Shaping a minibinder against a bacterial toxin

The starting design is a helical minibinder of 94 residues that rests against its target, a bacterial toxin, mainly through its first two helices and the loop between them.

Target sequence: MQYFNWSLEKNEQLKASRGLSFEQIVFMIESGHLLGIEEHPKRAGQKIYIVEIDGYAVVVPYVEKGDEIFLKTAFPSRKYARRYGLKEDE

Starting design: MSEERKRETIDEIALILFFAFVEAVQEKLNFKEIKEVDDEIHERLEAKPFGELFEAAVEIVEELAERYSEEIGDKEKFIEKVKEFLKKLKEELQ

A model of the two together, with the target as the first chain:
């Protein structure tokens, strides 16, 4: 059974700076807001979740090790918003 | 050349700049600031003719490095990394 994990320090930084959290991201993934999974464009062996949050495409890079899915960070992306038919920003 | 090819090239260039930028600034910028940088990159590239896209990309990365020098830390490493990826992409398009 796979499970999500993350850096507690990184999660606090995301909450403080971006108003995001890995708990929220996992909730959105499990609630049917995962739009897709793609290869990381710059880091071979990493993948990204594309998650819909508030109409934005949020990119969540991650690595897998056994049953662990380790979430690394999260940020919005205009390219993936366009790819998945979401708002690109107004 | 087709509008689709120009769009695809802009997306690839913007991806190089944006992902390197987000990695360099870590979590020091908030959601709105990150979005505004991504939007700026796309809008500036979209305003250029195809033949000027790579020159514009270099200008953008250098301006971002200066503007966010405190958050980036090693701005020379950031610029060098982006230029390396841009050179590889430009070669693939030839």

On binder helix 1, F18, F19 and V22 gather around target F75. The binder's loop meets the target helix carrying K10 and R18, while helix 2 runs past target Y56, P76 and R78. Binder helix 4 lies near target K42 and R43.

All structures and binding outcomes here are computed predictions rather than measurements. Each design makes substitutions in the incumbent, the best binder so far, and is compared with it.

1. Q: True or false: K81→E would cost the binder some predicted binding.
A: False; it gains predicted binding. On helix 4, the lysine sits beside the like charge of target R43, whereas glutamate forms salt bridges with target K42 and R43. Turning repulsion into attraction probably explains the gain, and E81 is carried forward.

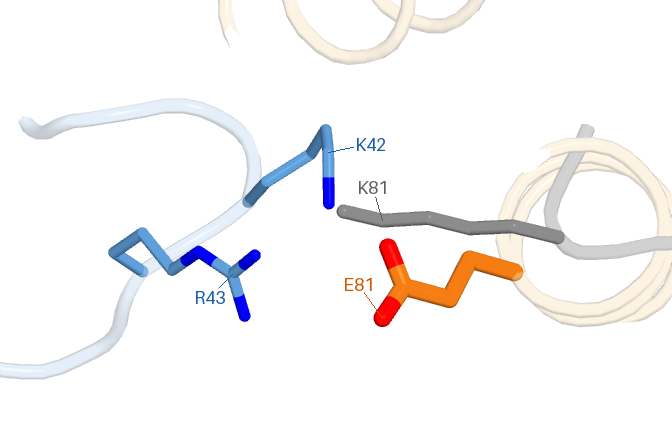
K81→E beside target K42 and R43, with the old side chain gray, the new one orange and target residues blue. Dashes in these pictures mark polar contacts in a single prediction; only those that persist from model to model count as bonds in the text.

2. Q: Classify the effect of D38→Q on predicted affinity: enhancing, neutral, or detrimental?
A: Strongly detrimental. The aspartate on helix 2 lies against target R78 and hydrogen-bonds to its backbone. With glutamine, the binder cannot be placed reliably, so its contacts are unknown. A short, negative side chain may be what fits here.

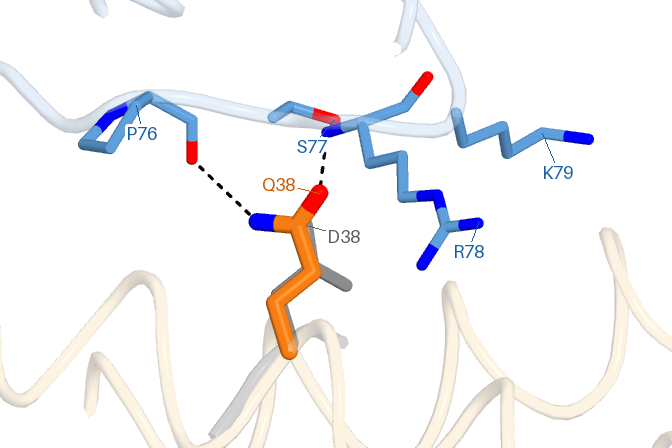
D38→Q with target P76, S77, R78 and K79.

3. Q: If you tried N30→S, what outcome for binding would you anticipate?
A: A predicted improvement. The loop asparagine rests on target S17, while the smaller serine only grazes target S17 and R18. These contacts do not explain the gain. S30 joins the incumbent.

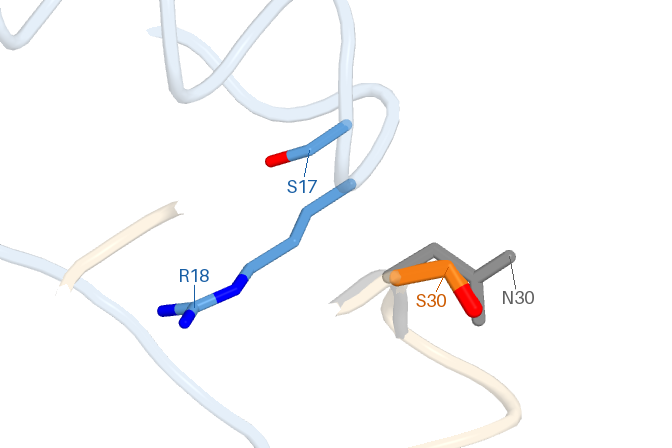
N30→S near target S17 and R18.

4. Q: True or false: E27→R/F85→A would weaken modelled binding.
A: True, and by a lot. In the binder's loop, E27 forms a salt bridge with target K10 and hydrogen bonds with target S17 and T73. Arginine instead bonds to target Q13 and brings positive charge close to K10. On helix 4, alanine gives up the phenylalanine's contact with target K42. Either substitution, or both, could be responsible.

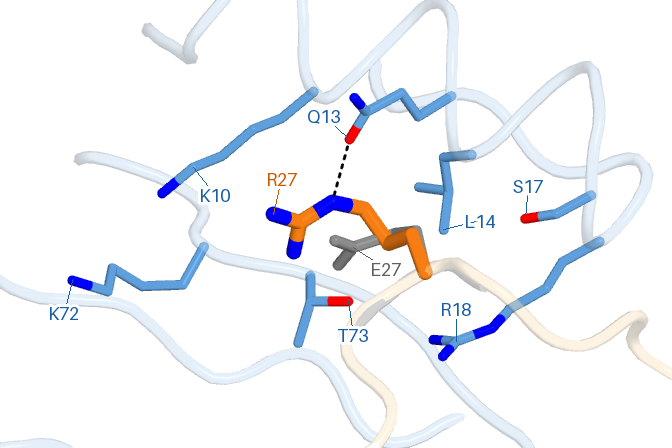
E27→R among target K10, Q13, L14, S17, R18 and T73.

5. Q: Is I34→F enhancing, neutral, or detrimental for computed affinity?
A: Detrimental, by a wide margin. On helix 2, phenylalanine keeps the isoleucine's contact with target P76 and also reaches target R18. Some contacts appear elsewhere, but binder F18 loses target S77, and binder E27 loses target L14 and S17. The larger ring may disturb how the binder sits.

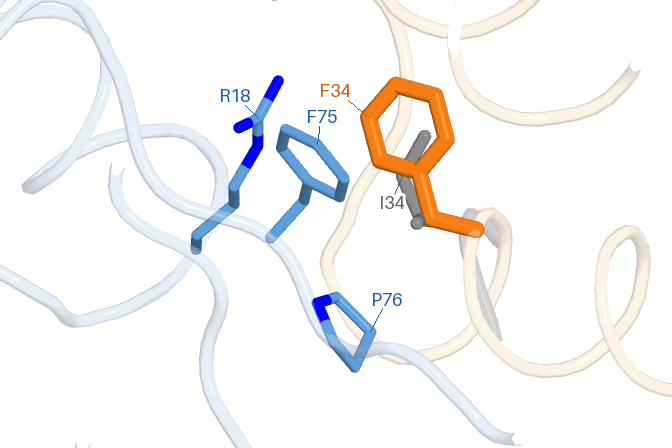
I34→F beside target R18, F75 and P76.

6. Q: What would you anticipate for binding after I16→F?
A: An improvement is predicted. The isoleucine on helix 1 has no lasting contact with the target, but phenylalanine reaches target K42, even as binder F85 loses touch with it. The ring plausibly helps by covering the hydrocarbon part of the lysine. F16 is kept.

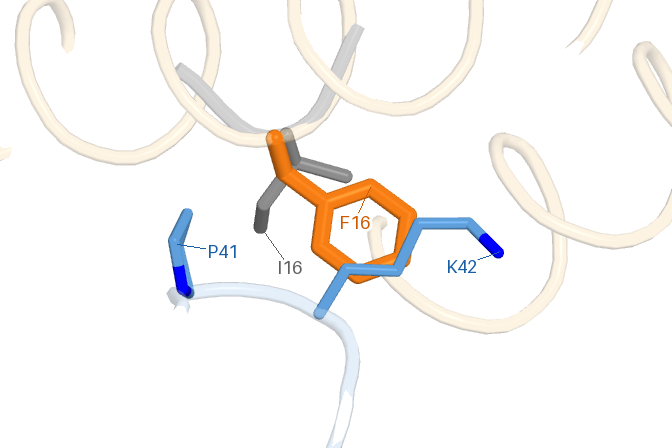
I16→F next to target P41 and K42.

7. Q: True or false: E80→R would cost the binder some predicted binding.
A: False; predicted binding is retained. Neither side chain at this helix 4 position engages the target steadily, which probably explains why reversing the charge matters so little. The incumbent keeps E80.

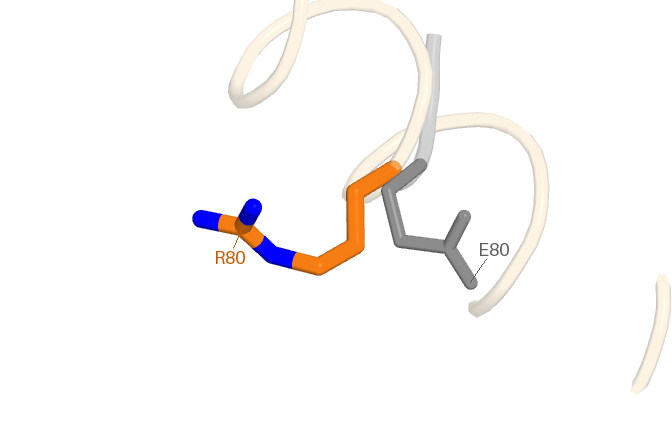
E80→R, with no target residue near enough to draw.

8. Q: How would you classify F19→W/F31→I for predicted affinity: enhancing, neutral, or detrimental?
A: Severely detrimental. F19 on binder helix 1 nestles among target H40, P41, I48, V59, F75 and Y80, while F31 on helix 2 lies against target R18, L20, Y56 and P76. The variant yields no trustworthy bound arrangement. Tryptophan may crowd its site, or isoleucine may underfill the other, but the effects cannot be separated.

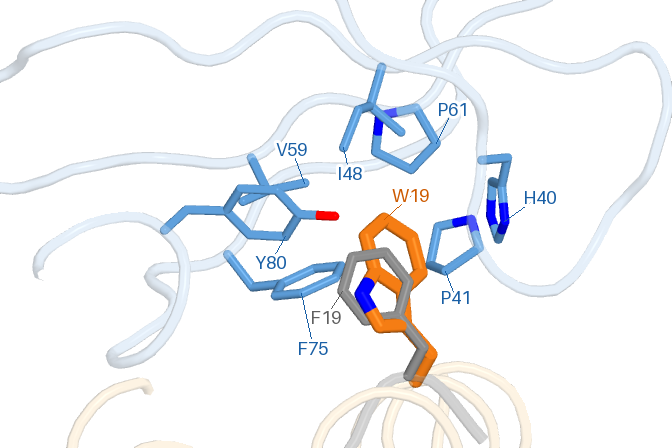
F19→W among target H40, P41, I48, V59, F75 and Y80.

9. Q: If you tried E23→Q, what would you expect of binding?
A: A predicted decline. The glutamate on helix 1 forms salt bridges with target K42 and R43. Glutamine, similar in size but uncharged, offers the same partners only hydrogen bonds, which suggests that the charge itself matters.

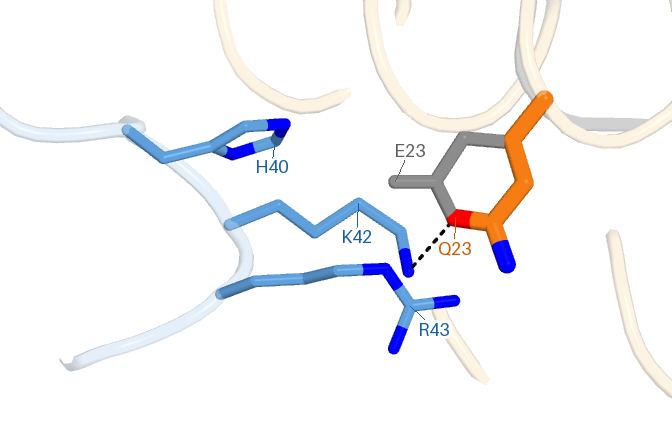
E23→Q with target H40, K42 and R43.

10. Q: True or false: F19→R/F31→Y would reduce computed binding.
A: True; the predicted loss is large. Both binder phenylalanines occupy largely nonpolar sites, and the altered complex is too uncertain to supply new contacts. Burying arginine's charge could be costly, as could accommodating tyrosine's hydroxyl, but neither is tested alone.

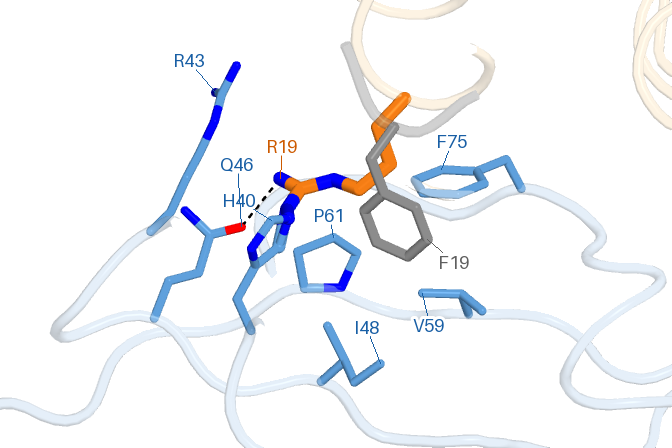
F19→R among target H40, R43, I48, V59 and F75.

11. Q: Classify T9→I/F18→L for modelled affinity: enhancing, neutral, or detrimental?
A: Enhancing. Both sit on helix 1, where position 9 has no persistent target contact before or after. Leucine at 18 keeps target F75 and S77 but lets go of P76. Meanwhile, binder F31 reaches target V58, and binder I34 reaches target R18 and F75. The helices may settle more comfortably, though neither substitution can take sole credit. Both are carried forward.

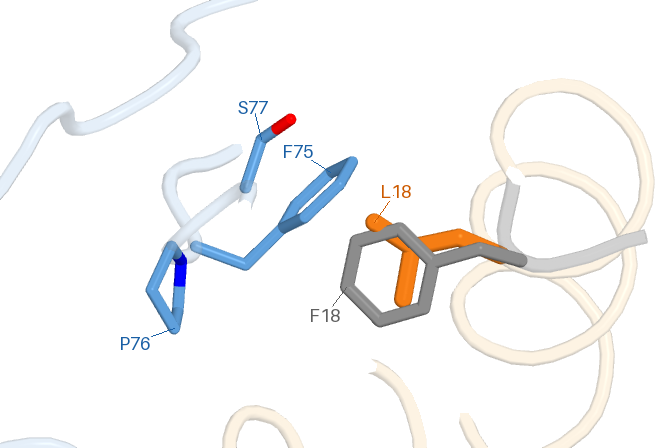
F18→L beside target F75, P76 and S77.

12. Q: What outcome for binding would you anticipate from E23→D?
A: Essentially no predicted change. Although shorter, aspartate preserves the salt bridges from helix 1 to target K42 and R43. Taken with the glutamine result, this suggests that charge counts for more than length here. The incumbent keeps E23.

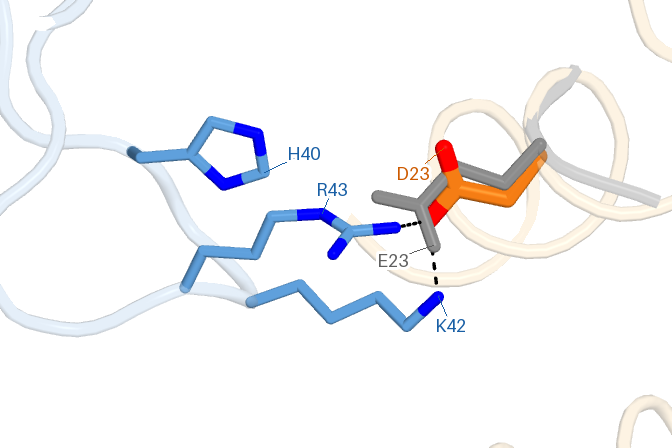
E23→D with target H40, K42 and R43.

13. Q: True or false: E27→R/E81→R would cost some predicted binding.
A: True; predicted binding is lost. Loop position 27 gives up its target contacts, including salt bridges with target K10 and R18. On helix 4, position 81 trades a salt bridge with target K42 for a like-charge pairing. Both arginines seem ill suited to these positive patches, although their shares of the loss are unknown.

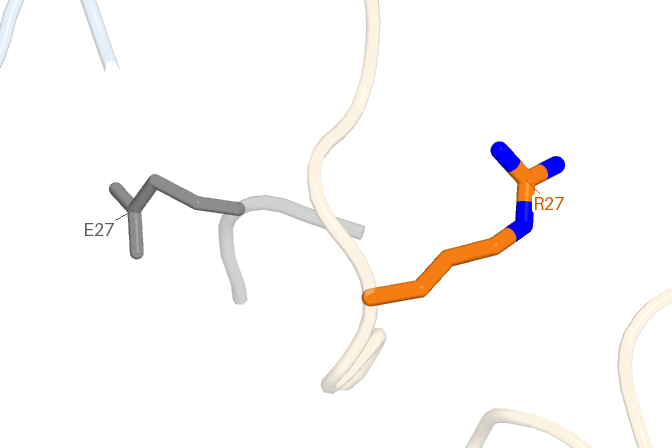
E27→R, with the old binder overlaid on the new pose and no target residue close enough to draw.

14. Q: Is the predicted effect of L29→A on affinity enhancing, neutral, or detrimental?
A: Neutral. This loop residue hydrogen-bonds to target R18 through its backbone, and alanine does the same, so the leucine side chain appears dispensable at the interface. The incumbent is unchanged.

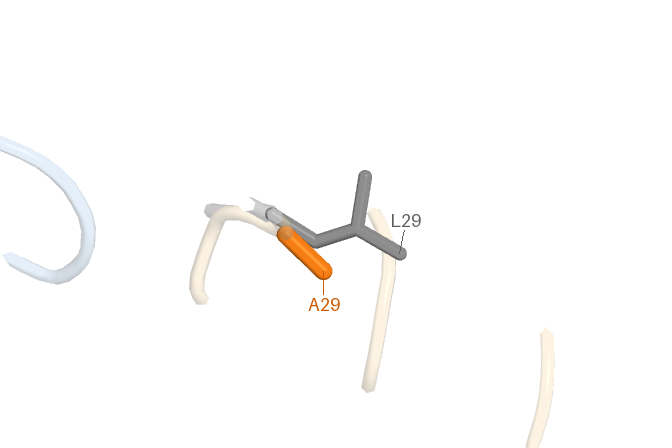
L29→A, with no target residue within drawing range.

15. Q: If you tried E27→D, what would you anticipate for binding?
A: Little change in the prediction. The shorter loop residue still touches target Q13 but loses the salt bridges to target K10 and R18 and the hydrogen bonds to target S17 and T73. The contacts do not explain this tolerance, and those bonds may contribute less than they appear to. E27 stays in the incumbent.

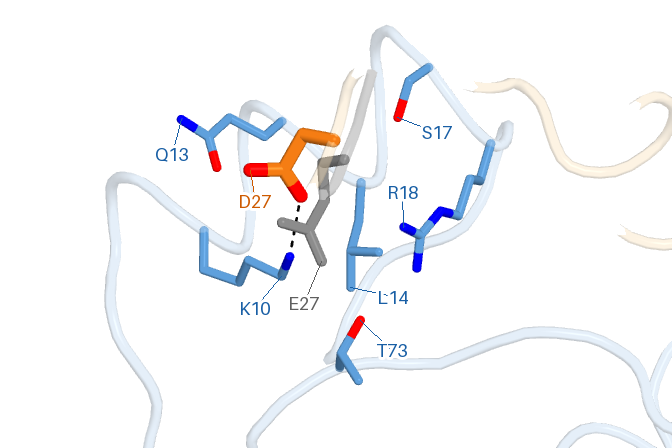
E27→D among target K10, Q13, L14, S17, R18 and T73.

16. Q: True or false: V22→N would weaken modelled binding.
A: False; modelled binding holds about level. On helix 1, asparagine keeps the valine's contact with target F75 and adds a hydrogen bond to target R18. That bond may offset the cost of placing a polar group by a nonpolar surface. The substitution is not carried forward.

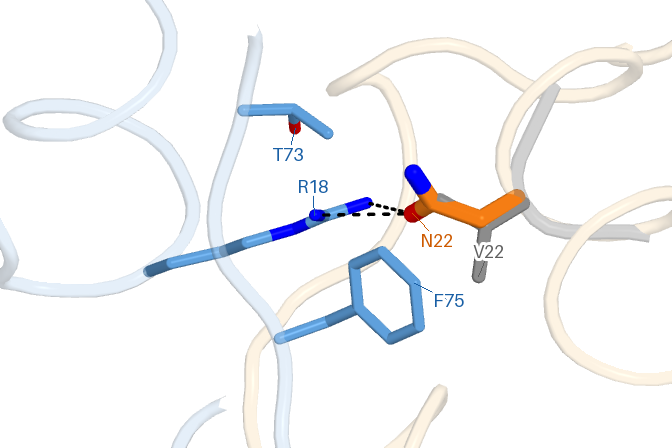
V22→N near target R18, T73 and F75.

17. Q: Classify L15→V for computed affinity: enhancing, neutral, or detrimental?
A: Neutral. Like leucine, valine at this helix 1 position touches target P41, K79 and Y80, so the smaller nonpolar side chain seems sufficient. The incumbent keeps L15.

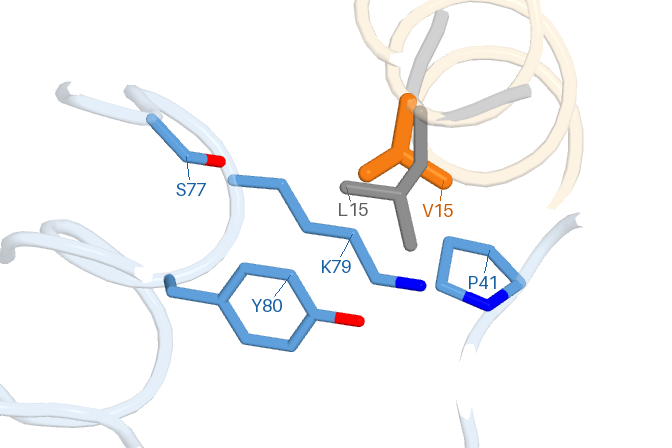
L15→V beside target P41, S77, K79 and Y80.

The best design overall is design 11, which carries T9→I/I16→F/F18→L/N30→S/K81→E. It is predicted to bind far better than the starting design, and its interface is modelled with confidence.

Final design: MSEERKREIIDEIALFLLFAFVEAVQEKLSFKEIKEVDDEIHERLEAKPFGELFEAAVEIVEELAERYSEEIGDKEKFIEEVKEFLKKLKEELQ

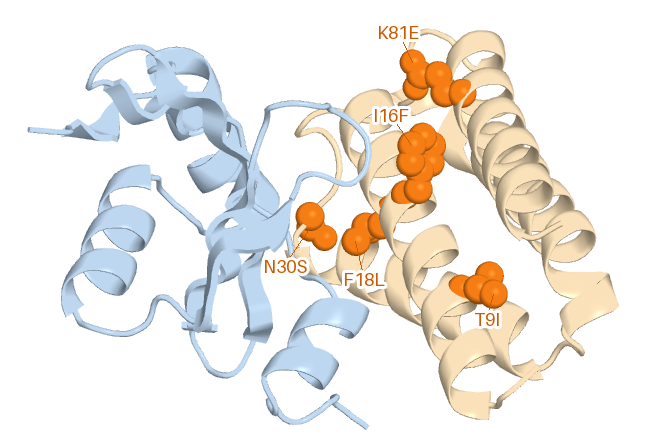
The whole final complex, with the target pale blue, the binder pale orange and side chains that differ from the start as orange spheres.

For this target, the predictions favor a nonpolar core bordered by acidic side chains. Binder F19, F31 and I34 cover the surface around target F75 and P76, although the evidence for the two phenylalanines comes only from paired substitutions. Phenylalanine is also favored at binder position 16, serine at 30, and leucine at 18 together with isoleucine at 9. At the border, the favored binder has aspartate at 38 against target R78, with either acid at 23 and glutamate at 81 facing target K42 and R43.

The predictions tolerate valine at binder position 15, asparagine at 22, aspartate at 27, alanine at 29 and arginine at 80. They advise against phenylalanine at 34, glutamine at 23 or 38, replacing both core phenylalanines, and combinations that turn arginine toward the target's positive patches.